Side-chain replacements in a minibinder against a RES domain-containing protein

A loop phenylalanine, with glutamates nearby, marked the binding site on the target, a RES domain-containing protein from the PVC group. The site also took in the adjoining helix and a loop bearing histidine, lysines and tyrosine.

Target sequence: MPTAWRLVHKKYMHSAFSGQGARLAGGRWNAEGHAVVYTAGSLSLALLEIIVHLEFKEALKLYKAIPVDIPDSLLQSIDPAKLPDGWSASPPQPCTQFIGNCWMERLSTVALRVPSAIVPNESNYLLNPAHPEFSQIKVGEPIDLPVDPRVLERLA

Starting binder, 68 residues: NKESKIKSLIKEIMFLMEFLFELIQRMKKNKENGNDKKDKEDIKDIKDLIYLMKMLYERLVELVKSML

A model of the two together, with the target as the first chain:
């Protein structure tokens, strides 16, 4: 039963699992219009996934990290070997958005394990808030993002 | 491109200003209810977001100057 991490801006703590941000903006694994929650397989991966988009590392102080436990029976995995070359390119590609959209529409599992575009040997976990069994995801207590100040000083 | 970056910086500054307003309203309501322990956390968040907005604003000014 993997534990994944949801990084959320403090302004949106009340809607951390709504999927509204991804629905409005789209993401690597969803087109605009599809609500999905992005989580990372570890706190360090969660940090890397967000920091690549920040103008300033100081923005990290405004985030919380929320652990979630995902039952194995509600989890499906993508085979990374079946992804087309270039799937991890920036901006997000239609191929991965199609995969995520199809998974959401089928409602087969609450969660989908996908490779990270930043660290492909590691996984992120998509959560489908529209799935009937979504409430079986166990949501833990939010914590401040635990980054040593010495690490932050090295970030540009 | 620079125009895209400027739009992004403006959007982030506006987002933080909305959050600042929310925190101020929360502190105003807490004062009416006598619950100042939550205000300490909100004051810290206000300081962090003001500092970040200042950095974003300085970056925005630099980009605008570079277009002149």
């Amino acid at each position: 039963m993997p534990t994944a991490w949801r990084l959320v801006h403090k302004k949106y703590m009340h809607s951390a699992f709504s999927g509204q941000g991804a629905r409005l903006a789209g993401g690597r694994w969803n087109a605009e219009g599809h609500a999905v929650v992005y989580t990372a397989g570890s706190l360090s991966l969660a940090l890397l996934e967000i920091i690549v988009h920040l103008e300033f590392k100081e923005a990290l102080k405004l985030y919380k990290a929320i652990p979630v436990d995902i039952p194995d029976s509600l989890l499906q995995s993508i085979d990374p070997a079946k992804l087309p070359d270039g799937w991890s390119a920036s901006p997000p590609q239609p191929c991965t958005q199609f995969i995520g959209n199809c998974w959401m529409e089928r409602l087969s599992t609450v969660a989908l394990r996908v490779p990270s575009a930043i660290v492909p040997n590691e996984s992120n976990y998509l959560l489908n808030p529209a799935h009937p069994e979504f409430s079986q995801i166990k949501v833990g207590e939010p914590i401040d993002l635990p980054v040593d100040p010495r690490v932050l000083e090295r970030l540009a | 491109n620079k125009e895209s970056k400027i739009k992004s910086l403006i959007k982030e500054i506006m987002f933080l200003m909305e959050f600042l307003f929310e925190l101020i309203q929360r502190m105003k309501k807490n004062k009416e209810n006598g619950n100042d322990k939550k205000d300490k956390e909100d004051i810290k968040d206000i300081k962090d977001l003001i500092y970040l907005m200042k950095m974003l604003y300085e970056r925005l000014v630099e980009l605008v100057k570079s277009m002149l």

All contacts and outcomes were computed from predicted structures of the interface, not measured. Each trial modified the running best, initially the starting binder, and its replacements were discarded unless described as carried forward.

1. D48Q+R59V altered binder helix 2, where D48 lay against target K61, and R59 formed a salt bridge with target E55 while resting on F56. In this variant, predicted recognition of the target was far poorer. No reliable binding arrangement emerged. Removing charges complementary to the target may have contributed, although neither replacement was tested alone.

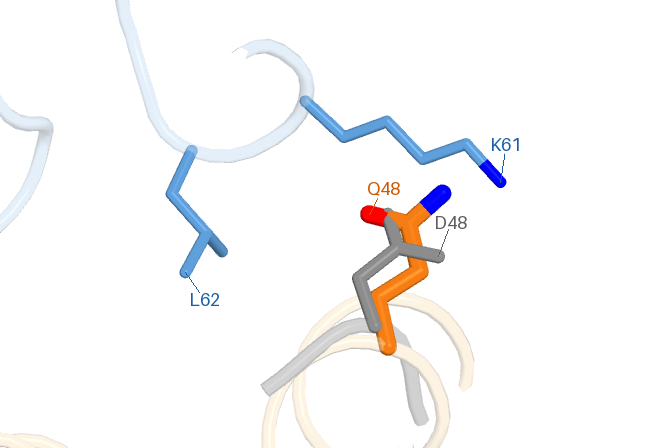
D48Q, overlaid on the earlier design's pose, with the old side chain gray, the new one orange, and target K61 and L62 blue. Each close-up shows one of several predicted models, with close polar atoms joined by dashes; the discussion ignores those that don't recur across predictions.

2. L16M+L52W+L56M replaced leucines on both helices: L16 grazed target H9 and L62, L52 contacted target F56 and A59, and L56 met target E55 and F56. Given these replacements, the binder was expected to bind far worse. It could not be placed with confidence, possibly because tryptophan was too bulky for the space beside target F56 and A59.

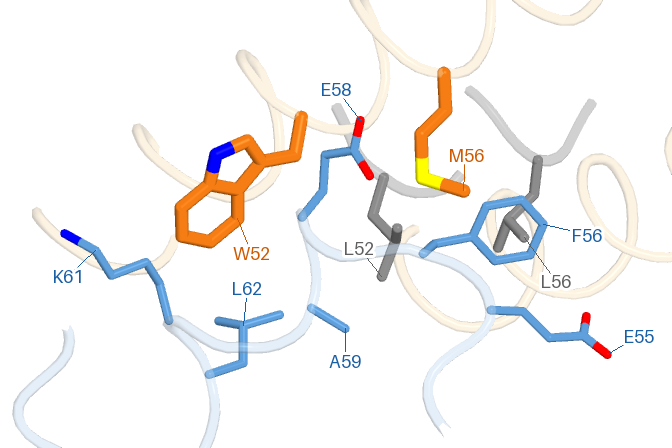
L52W+L56M with target E55, F56, E58, A59, K61 and L62.

3. E12L+L56M changed E12 in helix 1, which just reached target E55, and L56, which lay against target E55 and F56. With both in place, modelled engagement was worse than for the running best. L12 made no lasting contact, and M56 kept only target F56. Binder L9 shifted from target E55 to F56, and binder K5 lost its salt bridge to E55, a plausible cost.

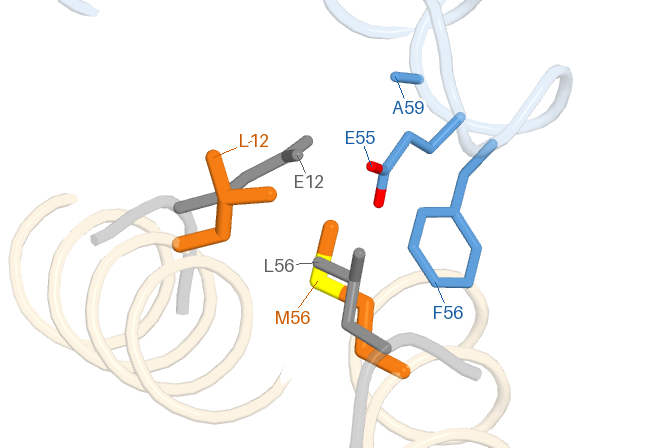
E12L+L56M with target E55, F56 and A59.

4. E12H+M55I+L56I revisited those positions and added M55 in helix 2, which touched target F56 and E58. With this set included, the binder was predicted to outbind the running best, and all three replacements were carried forward. I55 retained target F56 and E58, I56 contacted F56, and H12 brushed it. Binder L9 again shifted to F56, but binder K5 kept its salt bridge. Compact, branched isoleucines may have suited the aromatic ring, although no replacement was isolated.

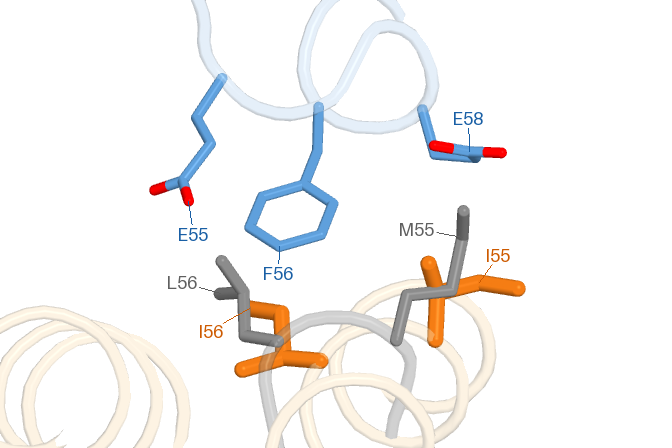
M55I+L56I with target E55, F56 and E58.

5. L16I+R59Q changed L16, at the edge of target H9 and L62, and R59, which paired with target E55 and touched F56. In the model, the pair appeared to leave the binder worse at binding. I16 fell out of contact and Q59 retained only target F56, while binder H12 settled against E55 and F56. That added packing probably did not offset the lost charge pairing.

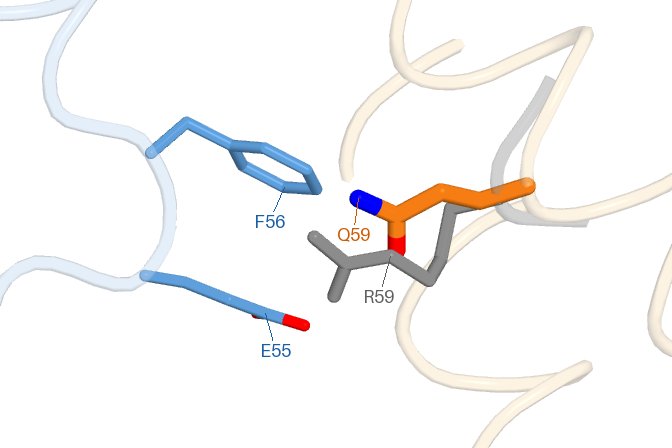
R59Q with target E55 and F56.

6. F19L+E41K replaced F19 in helix 1, which lay across target H9, K10 and K11, and E41 in helix 2, which had no consistent partner. Predicted recognition was far poorer in this variant, and its position on the target was uncertain. Leucine may have covered the loop less well than a flat ring, or the added lysine may have been unfavorable toward a lysine-rich surface.

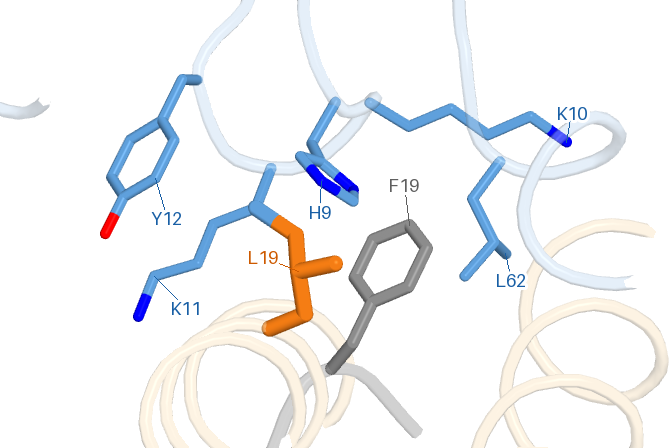
F19L with target H9, K10, K11, Y12 and L62.

7. S8R+F19Y+R59W changed S8 in helix 1, marginally touching target E55, along with F19 on the target's H9–K11 stretch and R59 beside target E55 and F56. Given this set, the binder was expected to bind worse. R8 formed a salt bridge with target E55, Y19 preserved the ring's contacts, and W59 kept only F56. The new bridge apparently did not compensate for losing R59, adding a hydroxyl at position 19, or both.

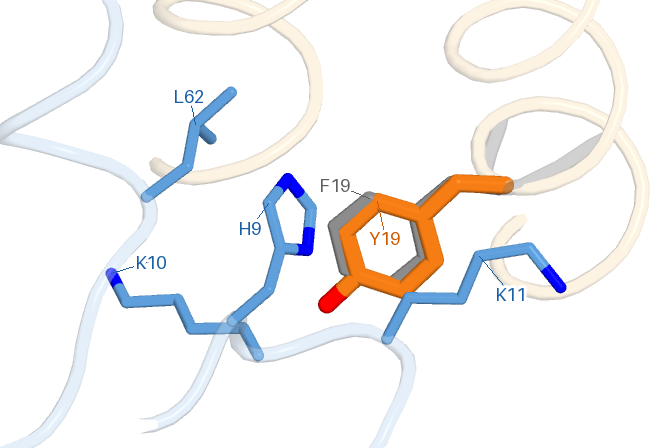
F19Y with target H9, K10, K11 and L62.

8. L16V+D45N shortened L16, near target H9 and L62, and neutralized D45 in helix 2, the salt-bridge partner of target K10. With these in place, computed engagement was worse than for the running best. V16 lost contact, and N45 lay against target K10 with a hydrogen bond, probably a weaker substitute for the charge pair. Binder H12 and E18 gained packing against target F56 and K11, respectively.

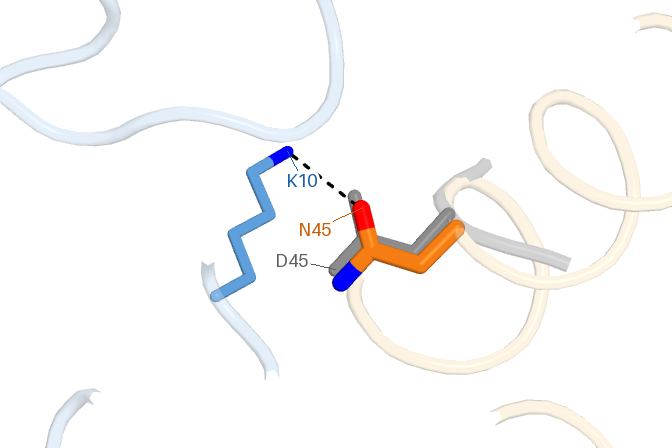
D45N with target K10.

9. K5S+F19E+D48W replaced K5 in helix 1, paired with target E55, together with F19 on target H9–K11 and D48 on target K61. With these included, the binder was predicted to underperform the running best by a wide margin. No dependable complex was obtained. Although glutamate could complement the target's lysines, it may have been a poor substitute for a ring, and the other replacements removed potentially useful charges.

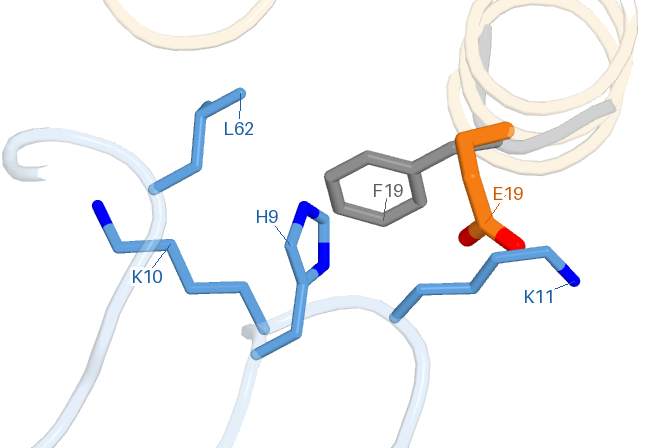
F19E, overlaid on the earlier design's pose, with target H9, K10, K11 and L62.

10. L16V+E22Y+L49I changed L16 and the helix 2 residue L49, both skimming target L62, and E22 in helix 1, which formed a salt bridge with target K11. In the model, the combination left the binder much worse at binding. Its placement was unresolved, so lost attraction to K11 and the lower helix preference of β-branched residues remained only possible causes.

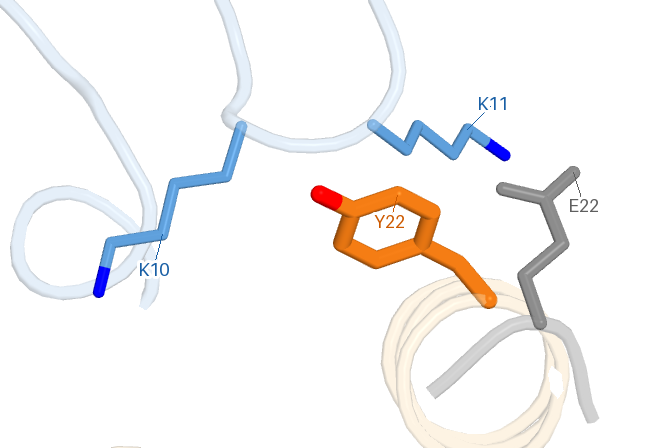
E22Y with target K10 and K11.

11. F15W+L16I+R59F enlarged F15 in helix 1, which contacted target H9, K11 and Y12, and changed peripheral L16 and R59, the partner of target E55. Predicted recognition was far poorer. W15 kept its contacts and added a hydrogen bond to target Y12, I16 disengaged, and F59 touched only target F56. The lost salt bridge probably mattered, but the contacts did not explain the size of the decline.

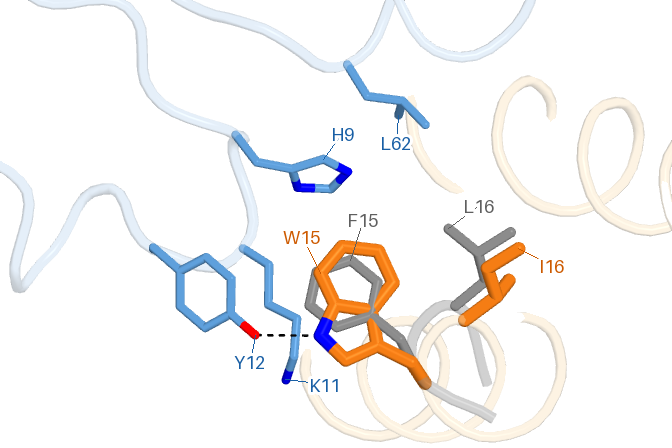
F15W+L16I with target H9, K11, Y12 and L62.

12. E18M+E41D+D45L changed E18 in helix 1 and D45, salt-bridged to target K11 and K10 respectively, plus the noncontacting E41. Given these replacements, the binder was expected to bind worse. M18 and D41 had no stable partners, while L45 still lay against K10. Binder K44 no longer sat near that like-charged lysine, but the lost salt bridges likely outweighed this relief.

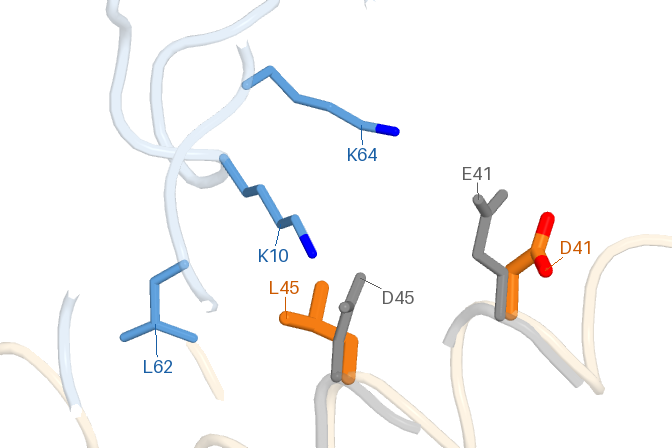
E41D+D45L with target K10, L62 and K64.

13. L16I+Y51F altered L16, beside target H9 and L62, and removed the hydroxyl from Y51 in helix 2, which rested on target E58. With both in place, modelled engagement was worse than for the running best. F51 still met E58, I16 lost contact, and binder H12 gained packing on target F56. These modest changes did not reveal which replacement was responsible.

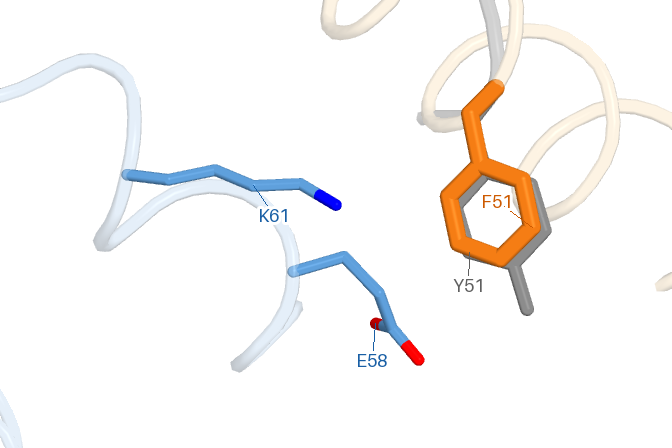
Y51F with target E58 and K61.

14. E18D+I55V shortened E18, paired with target K11, and I55, which contacted target F56 and E58. With these included, the binder was predicted to track the running best closely, and the pair was not kept. D18 retained the salt bridge and V55 the packing, suggesting that both positions tolerated a smaller residue of similar chemistry.

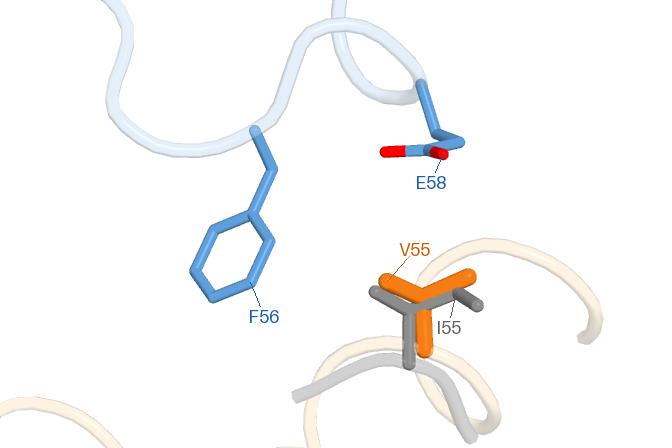
I55V with target F56 and E58.

15. D48F+L52Q replaced D48, against target K61, and L52, which by then contacted target F56, E58 and A59. In the model, the pair appeared to leave the binder far worse at binding. No trustworthy arrangement was found. A polar amide probably suited the nonpolar contact poorly, and phenylalanine offered K61 no opposite charge.

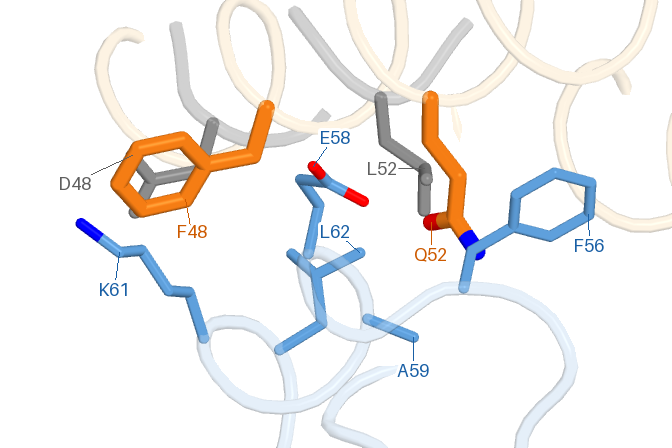
D48F+L52Q with target F56, E58, A59, K61 and L62.

16. L9R+F15M altered helix 1, where L9 touched target F56 and F15 contacted target H9, K11 and Y12. In this variant, predicted recognition was better, and both replacements were carried forward. R9 lay along target E55 and F56 and formed a salt bridge with E55, while binder R59 lost its own. M15 kept target H9 and K11 but not Y12. Arginine may have helped by combining charge pairing with packing, although its effect was not separated from that of methionine.

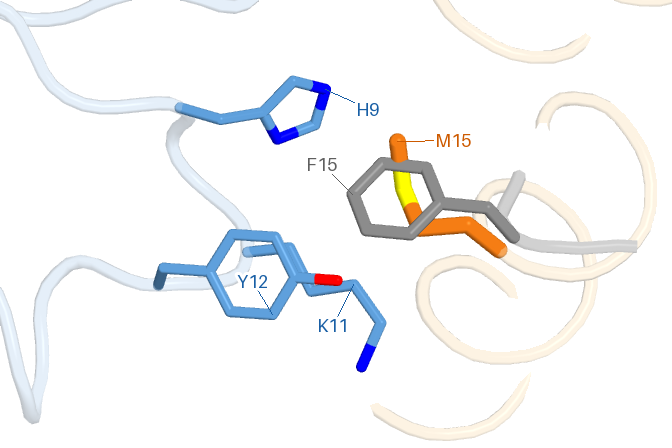
F15M with target H9, K11 and Y12.

The overall best design carried L9R+E12H+F15M+M55I+L56I. Its interface was modelled with confidence, and it was predicted to bind far better than the starting binder.

Final sequence: NKESKIKSRIKHIMMLMEFLFELIQRMKKNKENGNDKKDKEDIKDIKDLIYLMKIIYERLVELVKSML

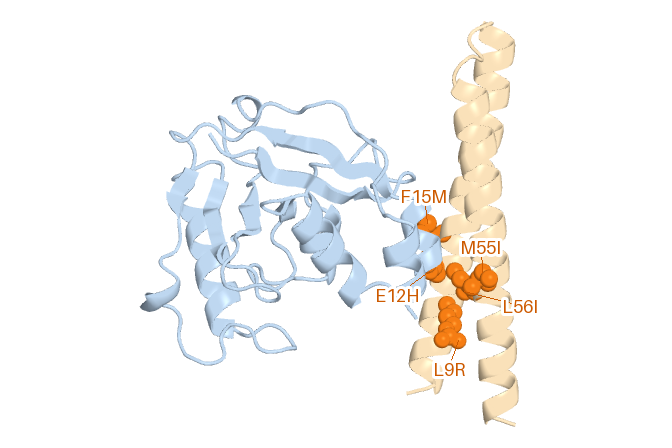
The final complex, with the target pale blue, the binder pale orange, and side chains that differ from the start as orange spheres.

The predictions favored a binder that surrounded target F56 with medium-sized aliphatic side chains: leucine at 52, isoleucine or valine at 55, and isoleucine at 56. They also favored arginines at 9 and 59, both against that ring, with R9 pairing with target E55. On the target's H9–K11 loop, the preferred binder combination was F19, M15 and acidic residues at 18, 22 and 45 facing the lysines. Binder D48, L49 and Y51 covered the target helix.

The predictions disfavored variants that put bulky or polar residues at 52, removed the acids facing target lysines, or replaced L16, F19 or R59. Because every trial combined replacements, these preferences remained inferences, and an added contact did not by itself ensure better predicted binding.